A nanobody against a bacterial DUF2695 domain

The largely helical site on this bacterial DUF2695 domain-containing protein posed a mixed chemical problem. Its leucines and phenylalanines lay among aspartates and glutamates, so a binder had to cover nonpolar surface without stranding charges away from water. Nothing was measured at the bench; all structures and outcomes were computed.

Target sequence: MPLSRELFFDLFDFLDVELEYQACQDDFLLTRTFLEEHNVDVETVRDFLEANGAYCDCEVLFNVAERFEE

Starting nanobody sequence: EVQLVESGGGLVQPGGSLRLSCAASGGDINNGFMGWFRQAPGKEREFVAAIQANAGSIAYADSVKGRFTISADNSKNTAYLQMNSLKPEDTAVYYCAKRQRGGRFDWGQGTLVTVSS

Structure prediction before any mutation:
Amino acid sequence: MPLSRELFFDLFDFLDVELEYQACQDDFLLTRTFLEEHNVDVETVRDFLEANGAYCDCEVLFNVAERFEE
Amino acid sequence: EVQLVESGGGLVQPGGSLRLSCAASGGDINNGFMGWFRQAPGKEREFVAAIQANAGSIAYADSVKGRFTISADNSKNTAYLQMNSLKPEDTAVYYCAKRQRGGRFDWGQGTLVTVSS
Repeated sequence: MPLSRELFFDLFDFLDVELEYQACQDDFLLTRTFLEEHNVDVETVRDFLEANGAYCDCEVLFNVAERFEE
Repeated sequence: EVQLVESGGGLVQPGGSLRLSCAASGGDINNGFMGWFRQAPGKEREFVAAIQANAGSIAYADSVKGRFTISADNSKNTAYLQMNSLKPEDTAVYYCAKRQRGGRFDWGQGTLVTVSS
């Protein structure tokens, strides 16, 4: 995994909040914003996100986060 | 606890259309995200579409963009998935899902969509 499990859950919490207040724009805008605040380049995570079916912030929250549920 | 009941699945020919409904009770569909997943036989469940009505956030899986439309009717506390230009590869059980705060999902029972000549 390109991030710790804890950092992924922090990302999902961030997206839960932000997507209540701004629309998804079919890109990784919010995900990039979060990662940059943690000194991570989105490009180091992009392949993992796309491999898990995410190509935008909403898909990170719905498709990637769903795979972390157990 | 939000209860979700899907309807609208069925058998349709390629190129046809179906409209799925997901009626929610025990919670307001405007709070958080509503979405659709699907699972074809022998495959993992995959994301189809999601909507967050407060911010107007809508997302679609690439495989359905331009063909499917997700919407919500707040007065009926119901989400809809309009599926146009259906293909055999859209054949799956479609599950409505609501994402709860804290990363939990509530799931419907599923409705079968079969696209076959």

Residues are numbered sequentially along each chain, not by an antibody scheme. Substitutions refer to the binder, and each mutant was compared with the parent sequence, the best design up to that point.

1. In this model, F33W appeared to leave the binder no better or worse at binding, and it was not kept. Phe33, in CDR1, had packed against target Leu19, Cys58, Leu61 and Phe62. Tryptophan held Leu19 and Phe62 and exchanged the others for a hydrogen bond to target Asp16, apparently an even trade.

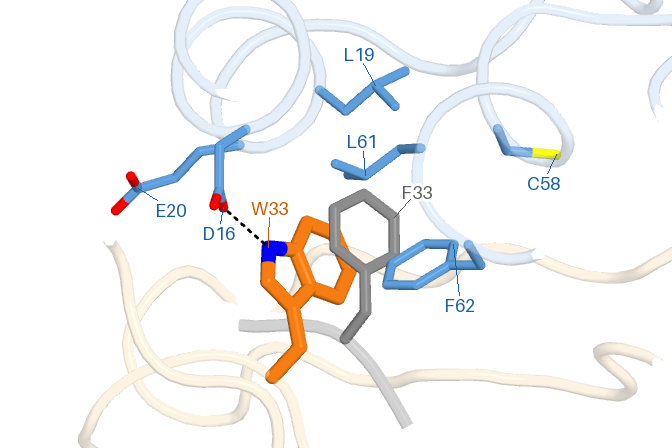
F33W beside target Asp16, Leu19 and Phe62, with the old side chain gray, the new one orange and target residues blue. In every panel, a dashed line is a polar contact in that particular model; some don't hold up in repeat predictions, and the text doesn't count them.

2. For G103A, the predicted verdict on binding was strongly favorable, and this mutant became the parent sequence. Gly103, in CDR3, had only grazed target Glu69, whereas alanine nestled against target Phe9, Phe12, Ala65 and Phe68, its methyl probably filling a nonpolar hollow. The binder also shifted, forming salt bridges from its Lys65 to target Asp26 and its Arg99 to target Asp13.

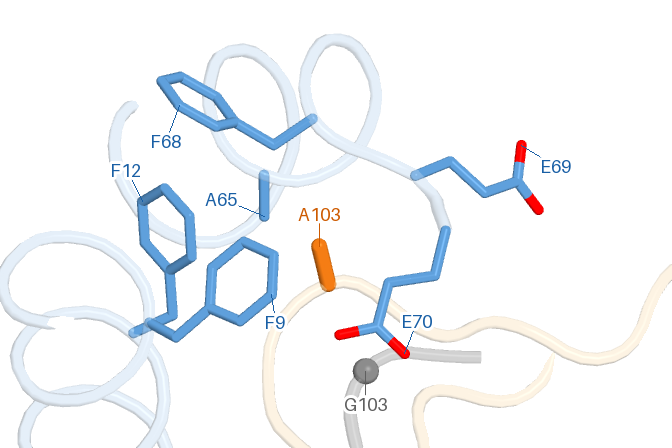
G103A among target Phe9, Phe12, Ala65 and Phe68.

3. G102N brought no predicted change in affinity and was dropped. Asparagine added contact with target Phe9, but the existing hydrogen bond from this CDR3 position to target Asp13 used the binder's backbone, which either residue could supply.

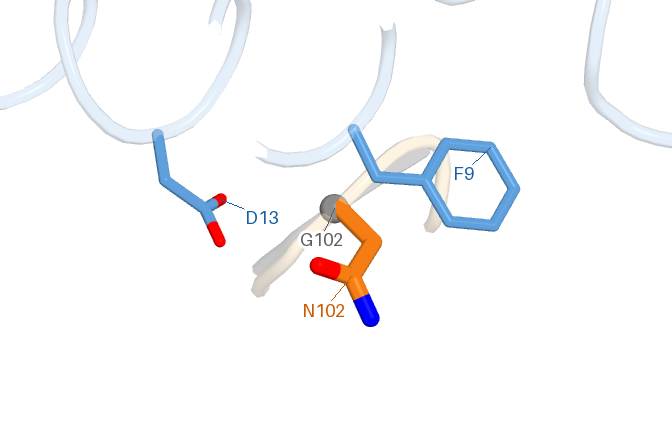
G102N near target Phe9 and Asp13.

4. After S57Y+A103V, the modelled interface was much less stable, and both substitutions were discarded. Ser57, in CDR2, had hydrogen-bonded to the backbone of target Leu19 and Glu20, while Ala103 occupied the aromatic hollow. Either larger side chain might have caused crowding, but the mutant could not be placed reliably and neither was tried alone.

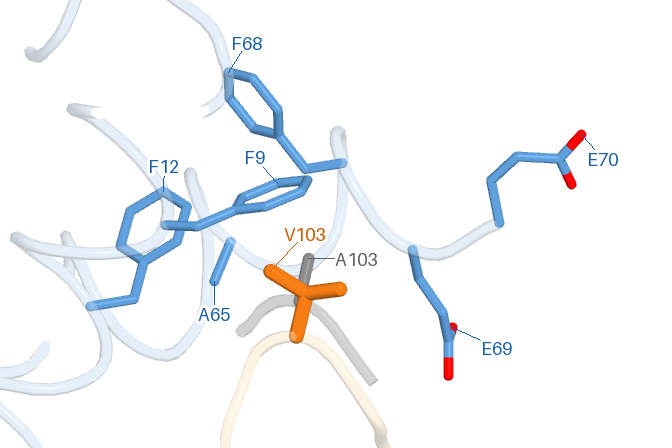
A103V with target Phe9, Phe12, Ala65 and Phe68.

5. F33Y+R101K+G102S+F105V seemed to hurt predicted binding severely and was rejected. In the parent sequence, Phe33 covered the patch around target Leu19, and in CDR3, Arg101 and Gly102 lay by target Asp13 and Phe105 rested on target Ala65 and Glu66. Altering both phenylalanines may have disrupted packing, but no dependable complex emerged to show the cause.

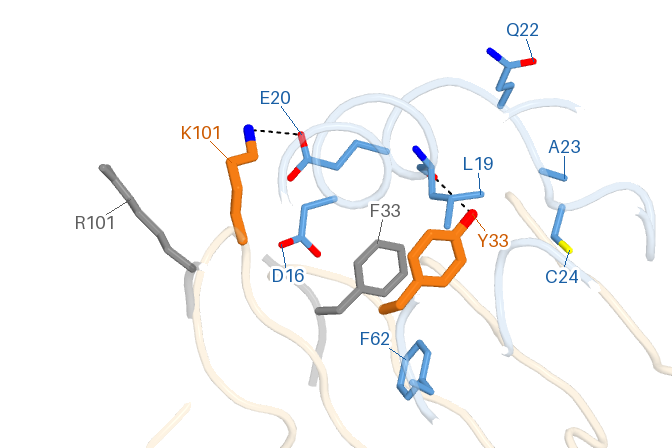
F33Y and R101K, with target residues including Asp16, Leu19 and Phe62.

6. With A59L+R99K, predicted binding improved, and both were carried forward. Ala59, in CDR2, had reached only target Cys58; leucine extended to Leu19 and Phe62 as well. In CDR3, lysine gave up the salt bridges of Arg99 to target Asp13 and Asp16 and lay against Leu61 and Phe62. Added nonpolar contact may have outweighed the lost charge pairs, although the two contributions were not separated.

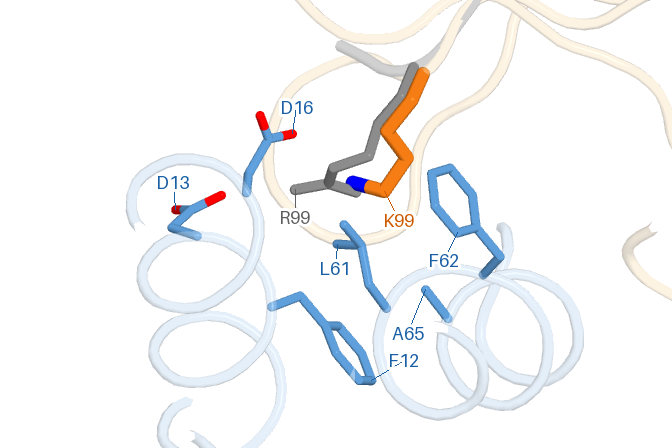
R99K near target Asp13, Asp16, Leu61 and Phe62.

7. Q52R appeared to leave modelled binding about where it was, so the parent sequence stood. Gln52, in CDR2, had hydrogen-bonded to target Glu20. Arginine formed salt bridges with target Asp16 and Glu20 and bonded to the Asp16 backbone. The cost of stripping water from these charges may have cancelled the benefit.

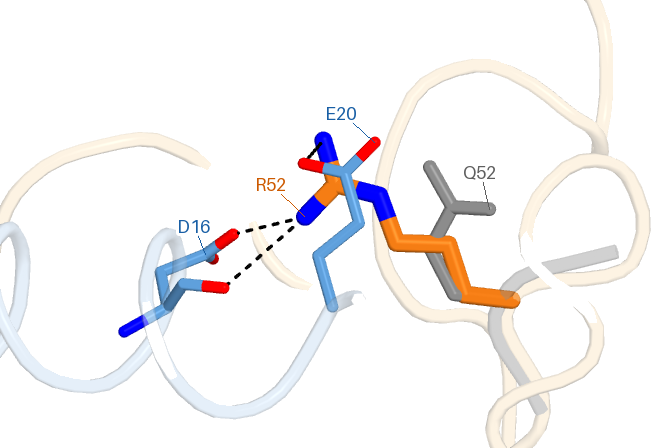
Q52R beside target Asp16 and Glu20.

8. The computed verdict on F33I+A55G+R101K+F105G was strongly unfavorable, and none was retained. The mutant removed the rings of Phe33 and Phe105, along with the CDR2 methyl of Ala55 that had met target Glu20 and Tyr21, and shortened the lightly engaged residue 101. Lost packing was a plausible cause, but without a credible binding arrangement no single substitution could be blamed.

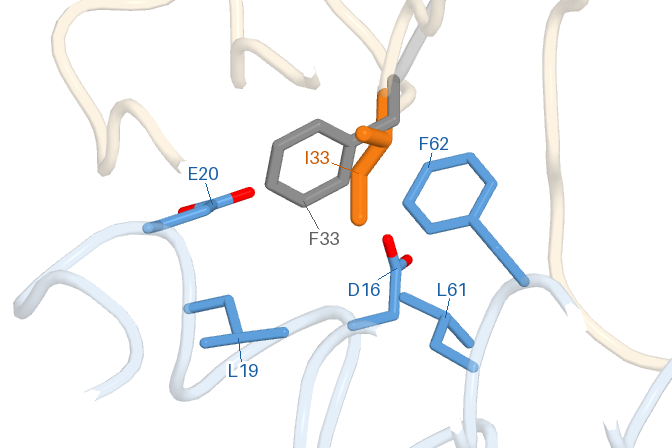
F33I with target Asp16, Leu19, Glu20, Leu61 and Phe62.

9. L59I gave a predicted loss of affinity, and leucine stayed. Isoleucine touched the same target residues, Leu19, Cys58 and Phe62, but the binder's Lys99 lost its packing on target Leu61 and Phe62. Branching nearer the backbone may have seated the binder less well, despite a new salt bridge from framework Arg45 to target Glu69.

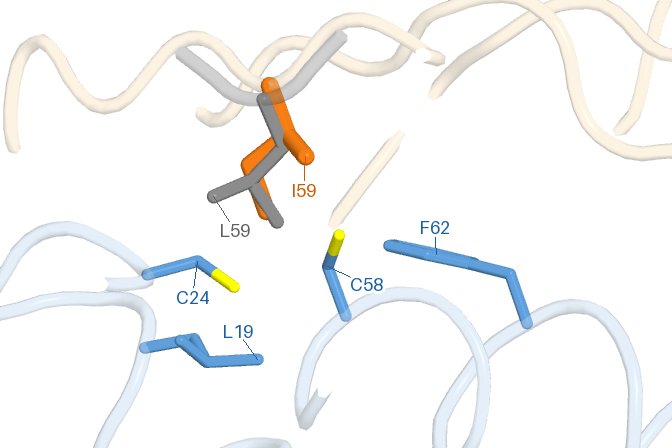
L59I among target Leu19, Cys58 and Phe62.

10. The modelled interface after F33W+Q52R+A55S+I58T was plausibly more stable, and this mutant became the parent sequence. Trp33 exchanged target Leu61 for packing on Asp16 and a hydrogen bond to its backbone, while Arg52 paired with target Asp16 and Glu20. Ser55 lost target Tyr21 but hydrogen-bonded to Glu20. CDR2 residue 58 made no lasting contact before or after. F33W and Q52R had each been neutral alone in earlier backgrounds, so the gain could have come from the other substitutions or from the combination.

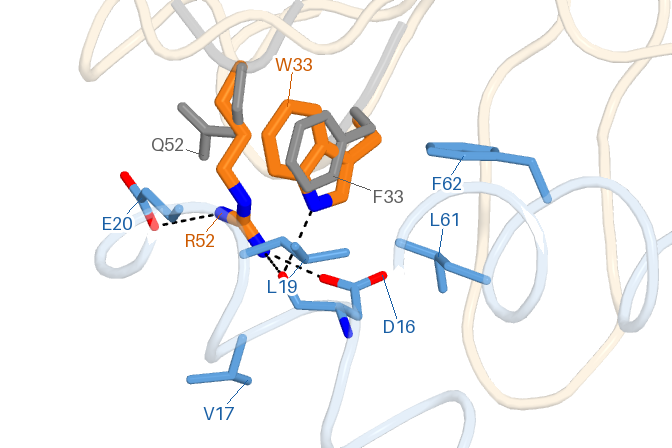
F33W and Q52R around target Asp16, Leu19, Glu20 and Phe62.

11. R101T seemed not to matter for predicted binding and was set aside. Both side chains only brushed target Asp13, suggesting that a positive charge at this CDR3 position contributed little.

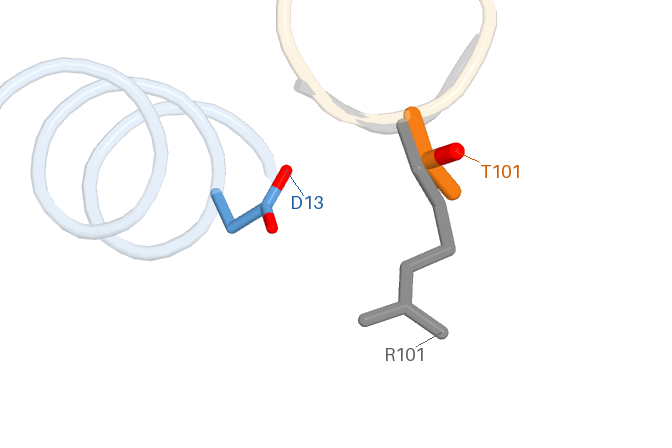
R101T near target Asp13.

12. With Q100Y, computed binding strengthened, and tyrosine was adopted. Like glutamine, it scarcely reached target Asp16 from CDR3. Elsewhere, the binder's Lys99 regained target Leu61, while its Trp33 lost target Asp16 and its Ala103 lost target Phe12. These contacts did not explain the gain.

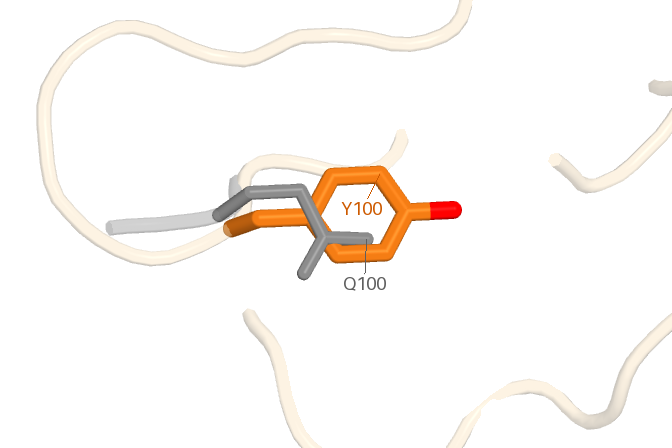
Q100Y, with no target residue close enough to be drawn.

13. In the model, F105H left the binder worse at binding, so phenylalanine remained. Histidine preserved contact with target Glu66 and Glu69, but both it and the binder's Ala103 lost target Ala65. The smaller, more polar ring probably covered this nonpolar spot less well.

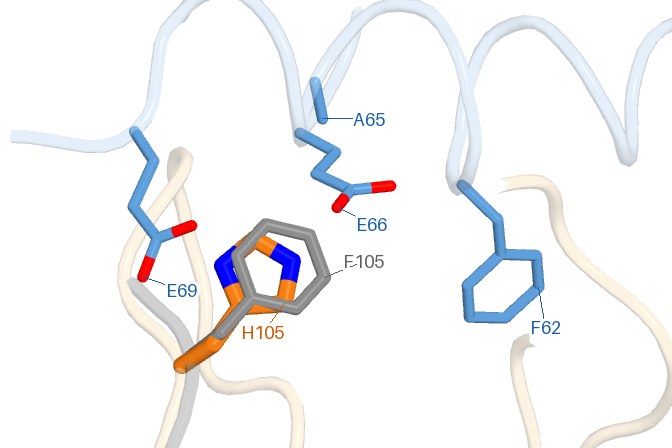
F105H beside target Ala65, Glu66 and Glu69.

14. For L59W, the predicted verdict was sharply unfavorable, and it was discarded. Tryptophan kept target Leu19 and Cys58 and reached Cys24, but lost Phe62. The binder's Trp33 and Ser55 also lost hold of target Glu20, suggesting that the bulky indole displaced the neighboring interface.

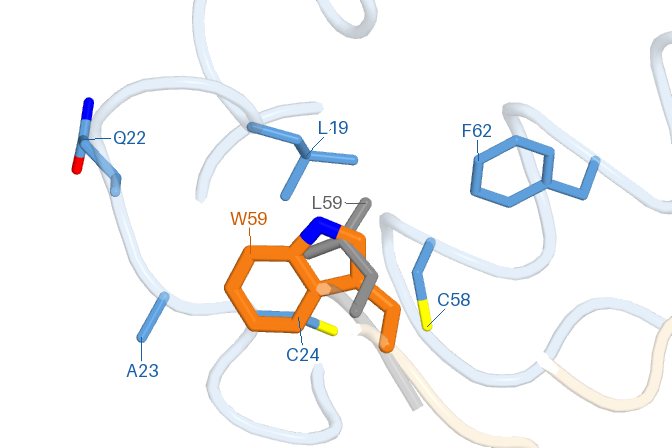
L59W among target Leu19, Cys24, Cys58 and Phe62.

15. R52K left the expected affinity essentially unchanged and was not taken forward. Lysine maintained the salt bridges to target Asp16 and Glu20. The bond to the Asp16 backbone disappeared, as did a salt bridge from the binder's Arg101 to target Asp13, so both appeared dispensable.

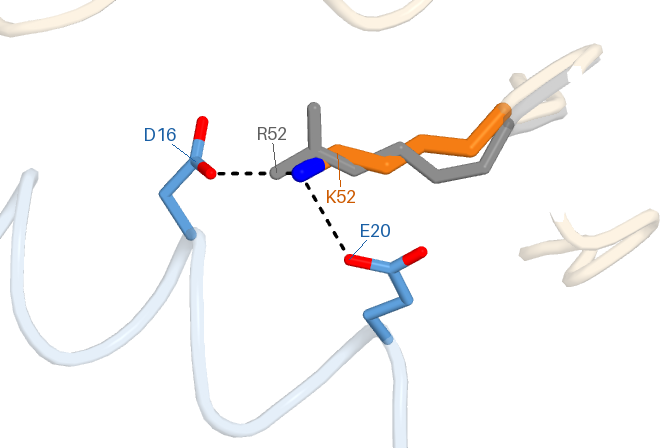
R52K beside target Asp16 and Glu20.

16. After A103G, the modelled interface was far less stable, and alanine was retained. Ala103 had packed against target Phe9, Ala65 and Phe68 and shared a main-chain hydrogen bond with target Glu70. Glycine merely skimmed these residues, presumably vacating the hollow and loosening the loop.

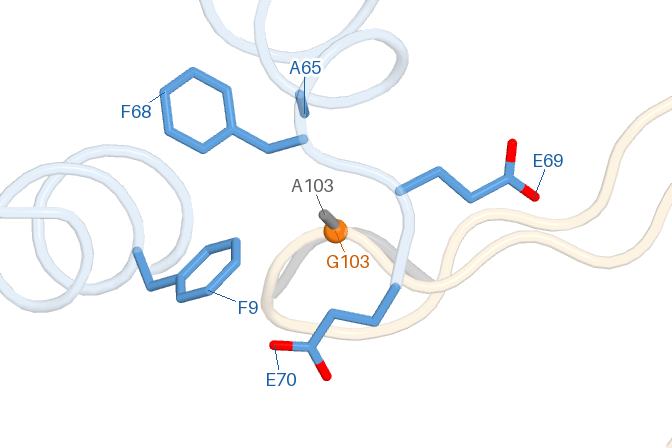
A103G with target Phe9, Ala65, Phe68 and Glu70.

The best design was mutant 12, carrying F33W+Q52R+A55S+I58T+A59L+R99K+Q100Y+G103A. It was predicted to bind far better than the starting nanobody, with a confidently modelled interface.

Final sequence: EVQLVESGGGLVQPGGSLRLSCAASGGDINNGWMGWFRQAPGKEREFVAAIRANSGSTLYADSVKGRFTISADNSKNTAYLQMNSLKPEDTAVYYCAKKYRGARFDWGQGTLVTVSS

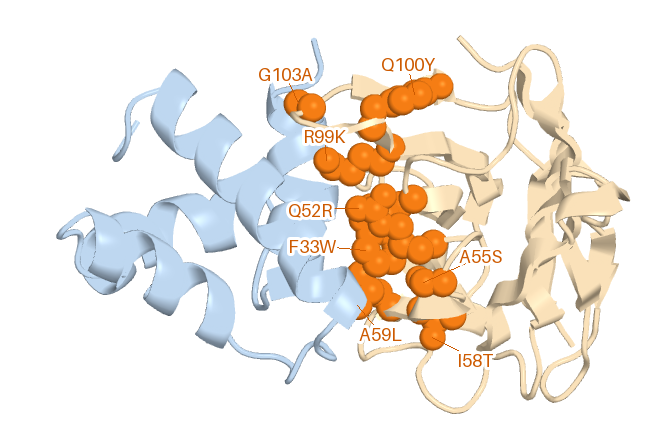
The final complex, with the target pale blue, the binder pale orange and side chains that differ from the start as orange spheres.

For this target, the predictions favored closely fitted nonpolar side chains. The clearest preference was for alanine at binder position 103, against target Phe9, Ala65 and Phe68. Leucine suited position 59, over target Leu19, Cys58 and Phe62, and phenylalanine suited position 105, over target Ala65. Either phenylalanine or tryptophan served at position 33, while the binder's Phe37, Phe47, Ala50 and Lys99 also covered target Phe62. Tyrosine was preferred at position 100 for unclear reasons.

Along the acidic edge, the favored design faced target Asp16 and Glu20 with arginine at position 52, where lysine did as well, and gave Glu20 hydrogen-bond partners in binder Ser55 and Ser57. Extra salt bridges alone brought no evident predicted gain. The predictions argued against glycine at 103, isoleucine or tryptophan at 59 and histidine at 105 and, less specifically, against enlarging 57 and 103 together or shrinking 105 while also altering 33.